Substitutions in an antibody Fv modelled against Shewanella CsgE

The target, curli production assembly/transport component CsgE: MKVKISIILILLFSLSSQAYELKFYANPVPFSPYVEDIDGLLESAVSRNHWTYRVEEGRRYAHLEYKSYRIEVELLVENGGVSIVELSVARPECKRKCSIDQDKVDAWLVGMRRHIALAVTKAFREDALKQIYL

The starting Fv: VH: DVQLQQSGAELVRPGASVKLSCKASGYTFTDYVVHWVKQTPVHGLEWIGAIDPADGDTAYSQKFKGKATKTADKSSSTAYMELRSLTSEDSAVYYCTISRRFGGFLSYWGQGTLVTVSS VL: DIVMTQSPKSMSMSVGERVTLSCKASENVTSTVSWYQQKPEQSPKLLIYGAFIRFTGVPDRFTGSGSATDFTLTLSSVQAEDLADYYCGQFYNEILTFGAGTKLELK

A model of the two together, with the target as the first chain:
């Protein structure tokens, strides 16, 4: 009885974790509080694949116009991390079979997160090398 | 401060047209999309459509195609919506509200304009 | 069109109680959901966008959560000034639709 209940609770927790992981591009990318130019870092990382970075009234956005898709996200910089939040998605210039393929959109957002993570890692590595030479 | 100042209440007859205005201040008019929203006690909030003042692009809810026409005047920072062939079902409060370009949230709202259609 | 179903239709609460409002989308809208507050005889005001991001000036007792189809707005401790109608809206694929609203009344 108790073992079966514990297994069920573990499975329910795992299912909740899977639902959370389906949005893993929203999981924060941790970074150093000493990153002096987070906007320059984010702009460089985001711009690698058709994304355009913008800062408006202190909020950080990226938008994509690619393969008839038009997407906007907010990049939240808080609690020592950067997370990606989908704000809008559409295919306004699409002529036929114009449903949103959200798996494709999610893959593009995973790619953005990967580039941000790489840029953060590079910045940490470069800062560590400077401290060694001091 | 962002402000959307809407025109005053309208009392009109069935079959007439009315043109509502929404004057923007406190932000760059062409940086935001203007939306129009209808409110009635029965249906709650209903999105009518949007206009991008930068290029004049419009979008309409299918329900309001042919009923509503939107325009924007950059020089006066004013958006307009004309409702035509009015019936009693067009009696409502009409809001103008704005979103960021590509954004899907309505960040600031006008005070609303009451339109009453009665014979 | 994507249908947004809100529940409950109304509720009466005492000051200090925790309130949870539900909004369900008829299809996956990702995080493209917003919550609006409309006090009596006032225009709507944005509370939450991106499913969980508080708009400027919104008290931290308001918390949004959810994704895909199931969304909630939680008030951790209801205040007298929170008497209002609450609407969810979605903007997936550029077509904005609203829920029918939840009326919050104070006892």
């Amino acid at each position: 009885m108790k073992v079966k209940i514990s297994i069920i609770l573990i499975l329910l927790f795992s299912l909740s974790s899977q639902a959370y992981e389906l949005k893993f591009y929203a999981n924060p990318v941790p970074f150093s509080p000493y990153v002096e130019d987070i906007d320059g870092l984010l702009e460089s990382a985001v711009s690698r694949n058709h994304w355009t970075y913008r800062v408006e009234e202190g909020r950080r956005y990226a938008h994509l116009e690619y393969k008839s898709y038009r997407i906007e996200v907010e990049l939240l910089v808080e609690n020592g991390g950067v997370s990606i939040v989908e704000l809008s998605v559409a295919r306004p210039e699409c002529k036929r079979k114009c449903s949103i393929d959200q798996d494709k959109v999610d893959a593009w957002l995973v790619g953005m997160r990967r580039h941000i993570a790489l840029a953060v890692t590079k910045a940490f590595r470069e800062d560590a090398l400077k401290q060694i030479y001091l | 401060d962002v402000q959307l100042q809407q025109s005053g209440a309208e009392l009109v007859r069935p079959g007439a047209s009315v043109k509502l205005s929404c004057k923007a201040s406190g932000y760059t008019f062409t940086d935001y999309v203007v939306h129009w929203v209808k409110q009635t006690p029965v249906h709650g909030l209903e999105w009518i459509g949007a206009i991008d003042p930068a290029d004049g692009d419009t979008a309409y809810s299918q329900k309001f195609k042919g009923k509503a026409t939107k325009t924007a005047d950059k020089s006066s920072s004013t958006a307009y919506m004309e409702l035509r062939s009015l019936t009693s079902e067009d009696s409502a409060v009409y809001y103008c509200t704005i979103s960021r370009r590509f954004g899907g949230f309505l960040s600031y709202w006008g005070q609303g304009t009451l339109v009453t259609v009665s014979s | 069109d994507i249908v947004m179903t809100q529940s409950p239709k109304s509720m009466s609460m005492s000051v200090g109680e925790r309130v949870t409002l539900s909004c369900k989308a008829s299809e996956n809208v990702t995080s493209t959901v917003s919550w609006y507050q409309q006090k009596p005889e006032q225009s709507p005001k944005l509370l939450i966008y991106g499913a969980f991001i508080r708009f400027t000036g919104v008290p931290d007792r308001f918390t949004g959560s959810g994704s895909a189809t199931d969304f909630t707005l939680t008030l951790s401790s209801v205040q007298a000034e929170d008497l209002a109608d609450y609407y969810c809206g979605q903007f997936y694929n550029e077509i904005l639709t609203f829920g029918a609203g939840t009326k919050l009344e104070l006892k």

The site lay mainly on the target's strands, combining charged side chains (R59, R70, E72, E74, E86) with hydrophobic ones (L76, V85, L87, V89), and extended to I100 and Q102. The Fv met it with CDR-H3, all three light-chain CDRs and a framework tyrosine. H: and L: mark the heavy and light chains, each numbered sequentially, and residues without a prefix belong to the target. All structures and binding effects here were computed, and none was tested experimentally.

Step 1. H:G103P + L:T30G + L:Y49H was tried on the starting design. The H:G103 backbone had hydrogen-bonded to E72, and L:T30 had bonded to E86 and touched Q102. L:Y49 had bonded to R59 and E74 while lying against E74 and L87. The calculation strongly disfavored the combination, and no reliable binding mode emerged. Proline lacks a backbone NH, glycine has no hydroxyl, and histidine has less reach than tyrosine, so any of the three could have broken a polar contact.

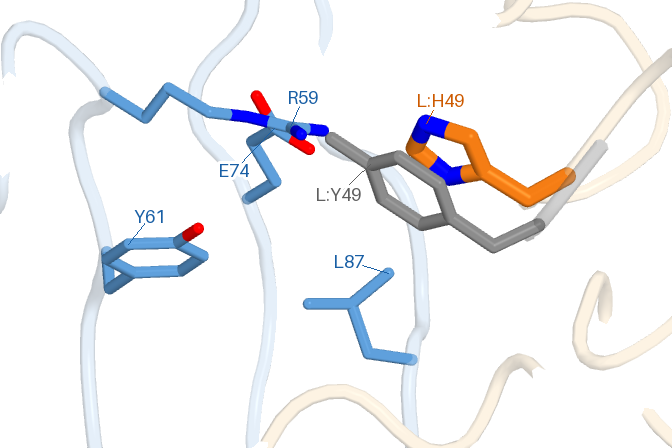
L:Y49H beside R59, Y61, E74 and L87, with the old side chain gray, the new one orange and target residues blue. Throughout, dashed lines are the polar contacts of just the one model drawn; the text follows the consensus of the predictions, so the two can differ.

Step 2. H:R101T replaced a CDR-H3 arginine that only grazed E72. It was predicted to diminish binding sharply, and the Fv could no longer be placed with confidence. So faint a contact does not explain this. The arginine may have shaped the loop or supplied positive charge near an acidic surface.

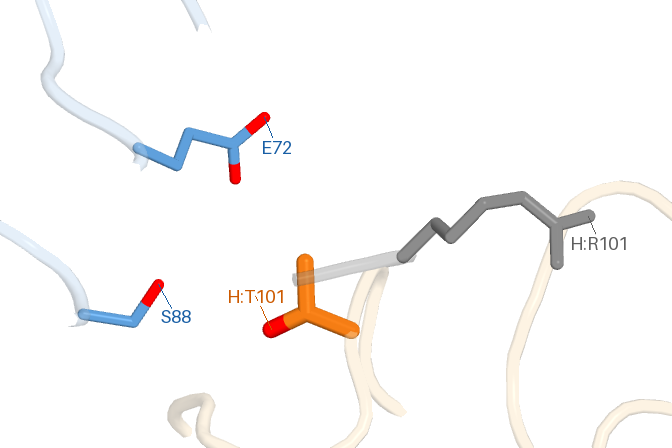
H:R101T overlaid on the earlier pose, with E72 and S88.

Step 3. L:I53W changed a CDR-L2 residue that rested against E74, L76 and V85. The modelled interaction got much weaker, leaving no dependable pose. Tryptophan is also hydrophobic, but its broad, rigid ring probably could not fit where isoleucine had.

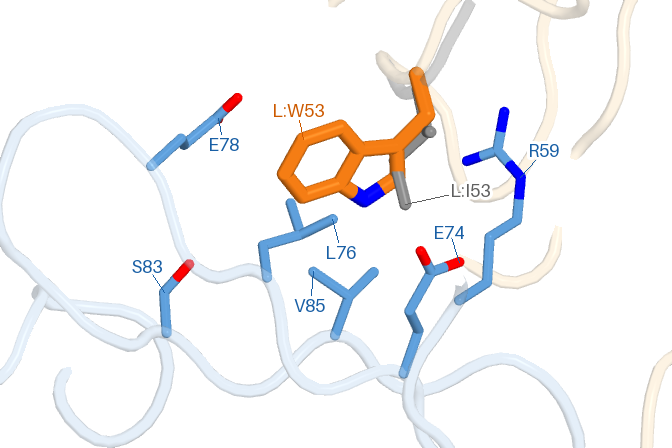
L:I53W overlaid on the earlier pose, with R59, E74, L76, E78, S83 and V85.

Step 4. L:Y49W changed only the framework tyrosine that bonded to R59 and E74 and leaned on L87. This was heavily disfavored by the calculation, with the binding mode left uncertain. Like the histidine in step 1, tryptophan cannot put a hydroxyl in the same spot, which suggests that an aromatic ring alone was not enough.

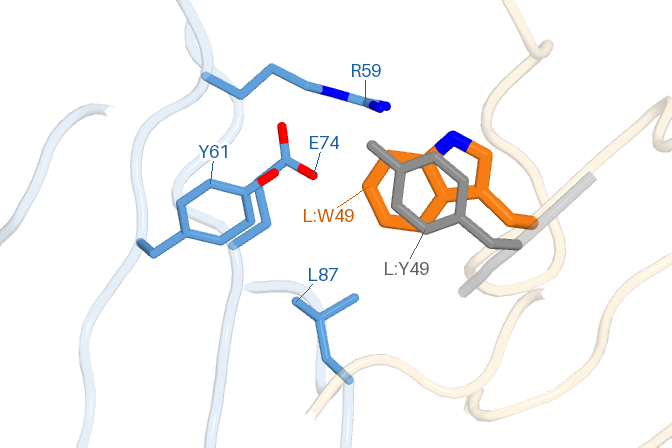
L:Y49W with R59, Y61, E74 and L87.

Step 5. L:F91N replaced a CDR-L3 phenylalanine that just brushed S88. The substitution was predicted to boost binding, and this became the best design so far. L:N91 hydrogen-bonded to the backbone of L87, while L:Y92 added packing against Q102 and L:E94 lost touch with A90. The likely benefit came from exchanging an underused ring for a small amide able to pair with exposed strand backbone.

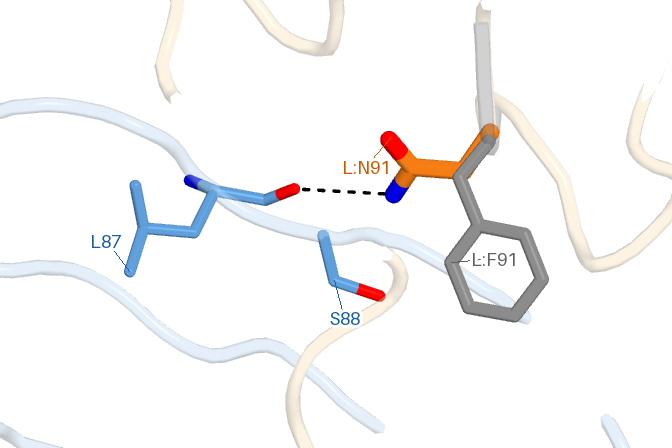
L:F91N with L87 and S88.

Step 6. H:V33I + L:T30S + L:F52L was added to the step 5 design. H:V33 had no lasting target contact, L:T30 bonded to E86 and touched Q102, and L:F52 covered L76 and V85. The modelled interaction got stronger, so all three were carried forward with L:F91N. H:I33 still made no steady contact, L:S30 kept just the hydrogen bond to E86, and L:L52 rested on V85 alone. L:E94 picked up a salt bridge to R70 and contact with A90, whereas the H:F102 contact with E65 and the backbone bonds from H:G103 to E72 and L:R54 to R59 disappeared. Smaller side chains may have let the Fv settle differently, but no single substitution could be credited.

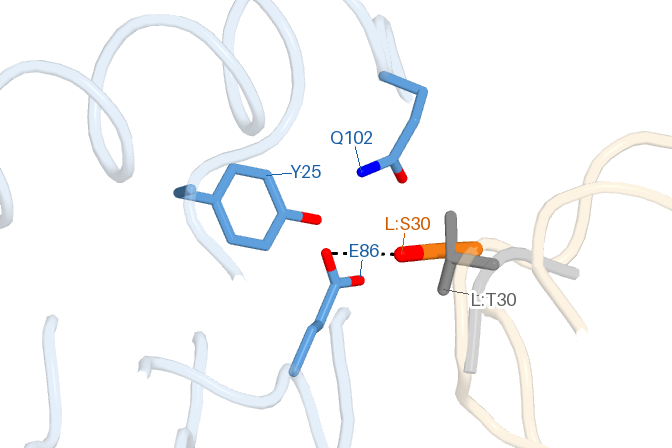
L:T30S with Y25, E86 and Q102.

Step 7. L:E94W replaced the glutamate that paired with R70 and touched A90. Predicted binding was essentially unchanged, and the step 6 design remained the best so far. The tryptophan lay against R70, A90 and P92, while H:F102 lost its own contact with R70. New packing seems to have roughly offset the lost interactions, so the salt bridge appeared replaceable.

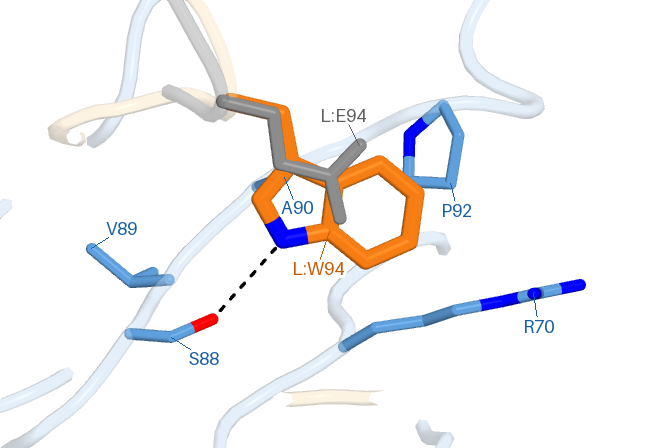
L:E94W with R70, S88, V89, A90 and P92.

Step 8. L:I53T altered the isoleucine spanning E74, L76 and V85 in the step 6 design. The calculation disfavored it by a wide margin. Threonine reached only L76, and neighboring L:L52 lost V85 as well. Together with step 3, this suggested a close fit for a medium-sized hydrophobic side chain, with tryptophan too bulky and threonine too short and polar.

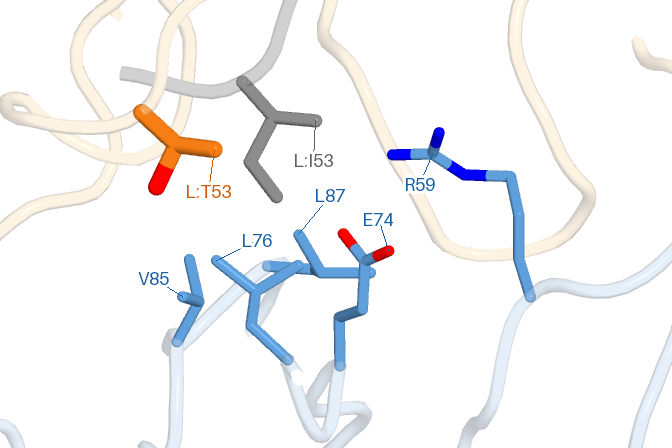
L:I53T with R59, E74, L76, V85 and L87.

Step 9. L:S31H + L:N91H + L:Y92L came next. L:S31 and L:N91 had bonded to the backbones of E86 and L87, respectively, and L:Y92 had lain against V89, I100 and Q102, hydrogen-bonding to the last. The set was predicted to diminish binding greatly. L:H31 touched E86 without the hydrogen bond, and L:L92 retained only I100. L:H91 kept the L87 bond and added contact with S88, L:T32 shifted from L87 to S88, and L:N93 gained a bond to the R91 backbone. The losses at L:31 and L:92 were plausible causes, though neither was tested alone.

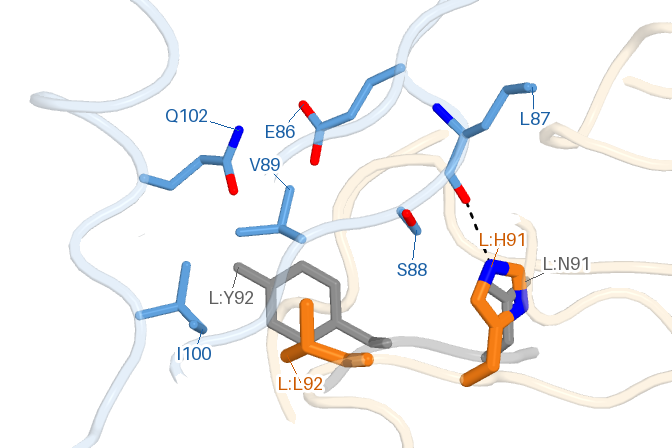
L:Y92L + L:N91H with E86, L87, S88, V89, I100 and Q102.

Step 10. H:F102Y + L:N91V + L:N93H involved both third CDRs. H:F102 had sat against H63, R70 and E72, with a backbone bond to S88. L:N91 had bonded to the L87 backbone, and L:N93 had paired backbone to backbone with V89 and touched I100. The modelled interaction got weaker. H:Y102 and L:H93 preserved their predecessors' contacts, and the histidine added a bond to the C98 backbone, but L:V91 scarcely reached L87. Valine's side chain cannot hydrogen-bond, making it the leading suspect, in line with step 5 but unproven in this combination.

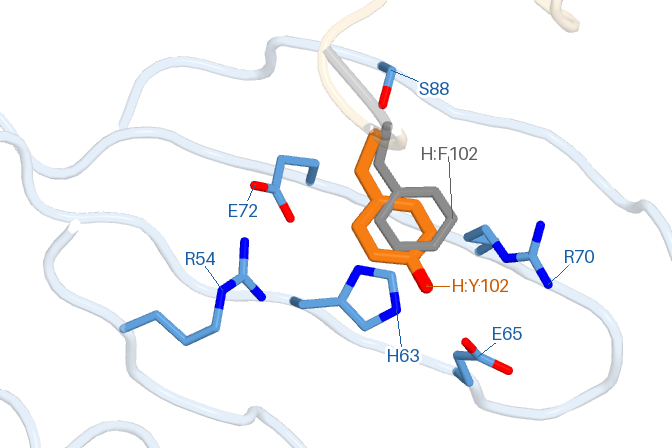
H:F102Y with R54, H63, E65, R70, E72 and S88.

Step 11. L:S30D + L:S31R + L:G50N changed two serines, bonded to E86 and its backbone, and a glycine that lightly touched V85, E86 and L87. The calculation came out strongly against the set and gave no trustworthy pose. Aspartate might have repelled E86, and arginine or asparagine might have crowded the strand, but these effects could not be separated.

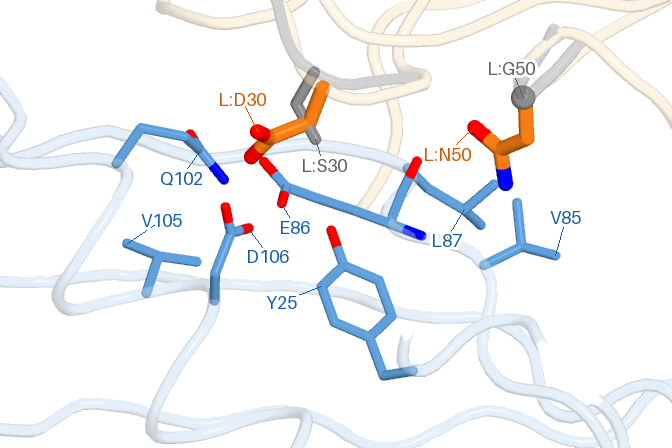
L:S30D + L:G50N overlaid on the earlier pose, with Y25, V85, E86, L87, Q102, V105 and D106.

Step 12. L:G50Y changed only that glycine beside V85, E86 and L87. A large drop in binding was predicted, with no convincing placement of the Fv. The glycine's faint contacts probably reflected a close approach with little room for a side chain, which would also fit step 11.

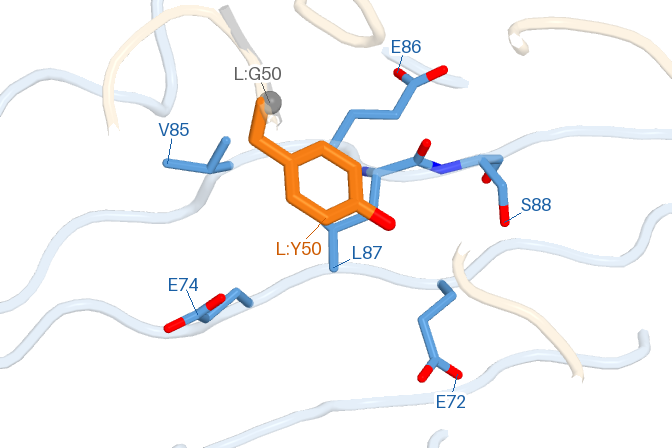
L:G50Y overlaid on the earlier pose, with E72, E74, V85, E86, L87 and S88.

Step 13. H:F102S + L:S30Y + L:N93L replaced the ring against H63, R70 and E72, the serine bonded to E86, and the asparagine alongside V89 and I100. The modelled interaction got far weaker, and the pose was unresolved. Removing the ring could have left a gap, while tyrosine may have been too large next to E86. The part played by leucine was unclear.

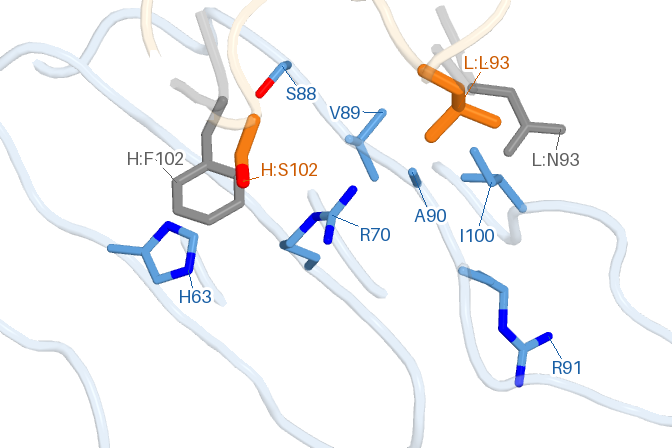
H:F102S + L:N93L overlaid on the earlier pose, with H63, R70, S88, V89, A90, R91 and I100.

Step 14. H:R101Q + H:F102L + L:S30V changed the arginine grazing E72, the adjacent ring against H63, R70 and E72, and the serine bonded to E86. These were strongly disfavored by the calculation, which found no secure binding mode. The variant lost a positive charge, an aromatic face and a hydroxyl at once. Step 2 suggested that losing the arginine might have been sufficient.

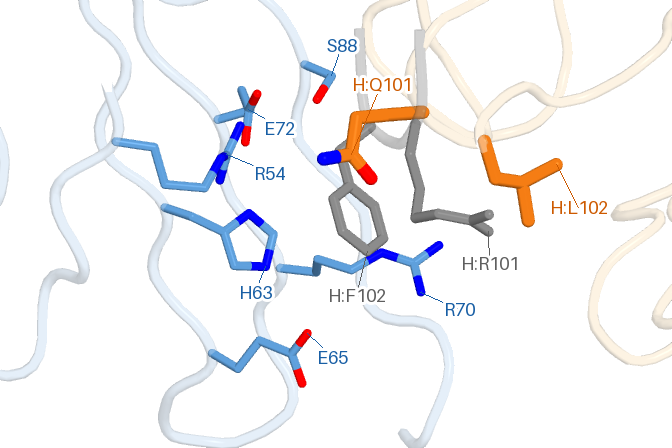
H:F102L + H:R101Q overlaid on the earlier pose, with R54, H63, E65, R70, E72 and S88.

The best design overall was that of step 6, carrying H:V33I + L:T30S + L:F52L + L:F91N. It had a confidently modelled interface and was predicted to bind much more strongly than the starting Fv.

Its sequence: VH: DVQLQQSGAELVRPGASVKLSCKASGYTFTDYIVHWVKQTPVHGLEWIGAIDPADGDTAYSQKFKGKATKTADKSSSTAYMELRSLTSEDSAVYYCTISRRFGGFLSYWGQGTLVTVSS VL: DIVMTQSPKSMSMSVGERVTLSCKASENVSSTVSWYQQKPEQSPKLLIYGALIRFTGVPDRFTGSGSATDFTLTLSSVQAEDLADYYCGQNYNEILTFGAGTKLELK

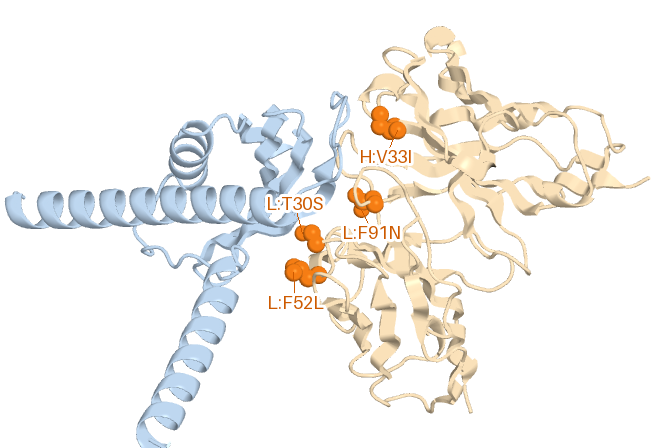
The whole final complex, with the target pale blue, the Fv pale orange and side chains that differ from the start as orange spheres.

For this target, the predictions favored hydrogen bonding along the strand from E86 to V89. The clearest case was asparagine at L:91, supported by small hydroxyl side chains at L:30 and L:31 and the backbone of L:93. They also favored tyrosine at L:49 for R59 and E74, isoleucine at L:53 for L76 and V85, glycine at L:50, and arginine at H:101 despite its slight contact.

An aromatic ring at H:102 and tyrosine at L:92 looked worth keeping, although that evidence came only from combined substitutions. H:R100 formed a salt bridge with E56 but was never varied, and L:94 accepted either glutamate or tryptophan. The changes to avoid, by these predictions, were added bulk at L:49, L:50 or L:53, a smaller polar residue at L:53, and loss of the H:101 arginine.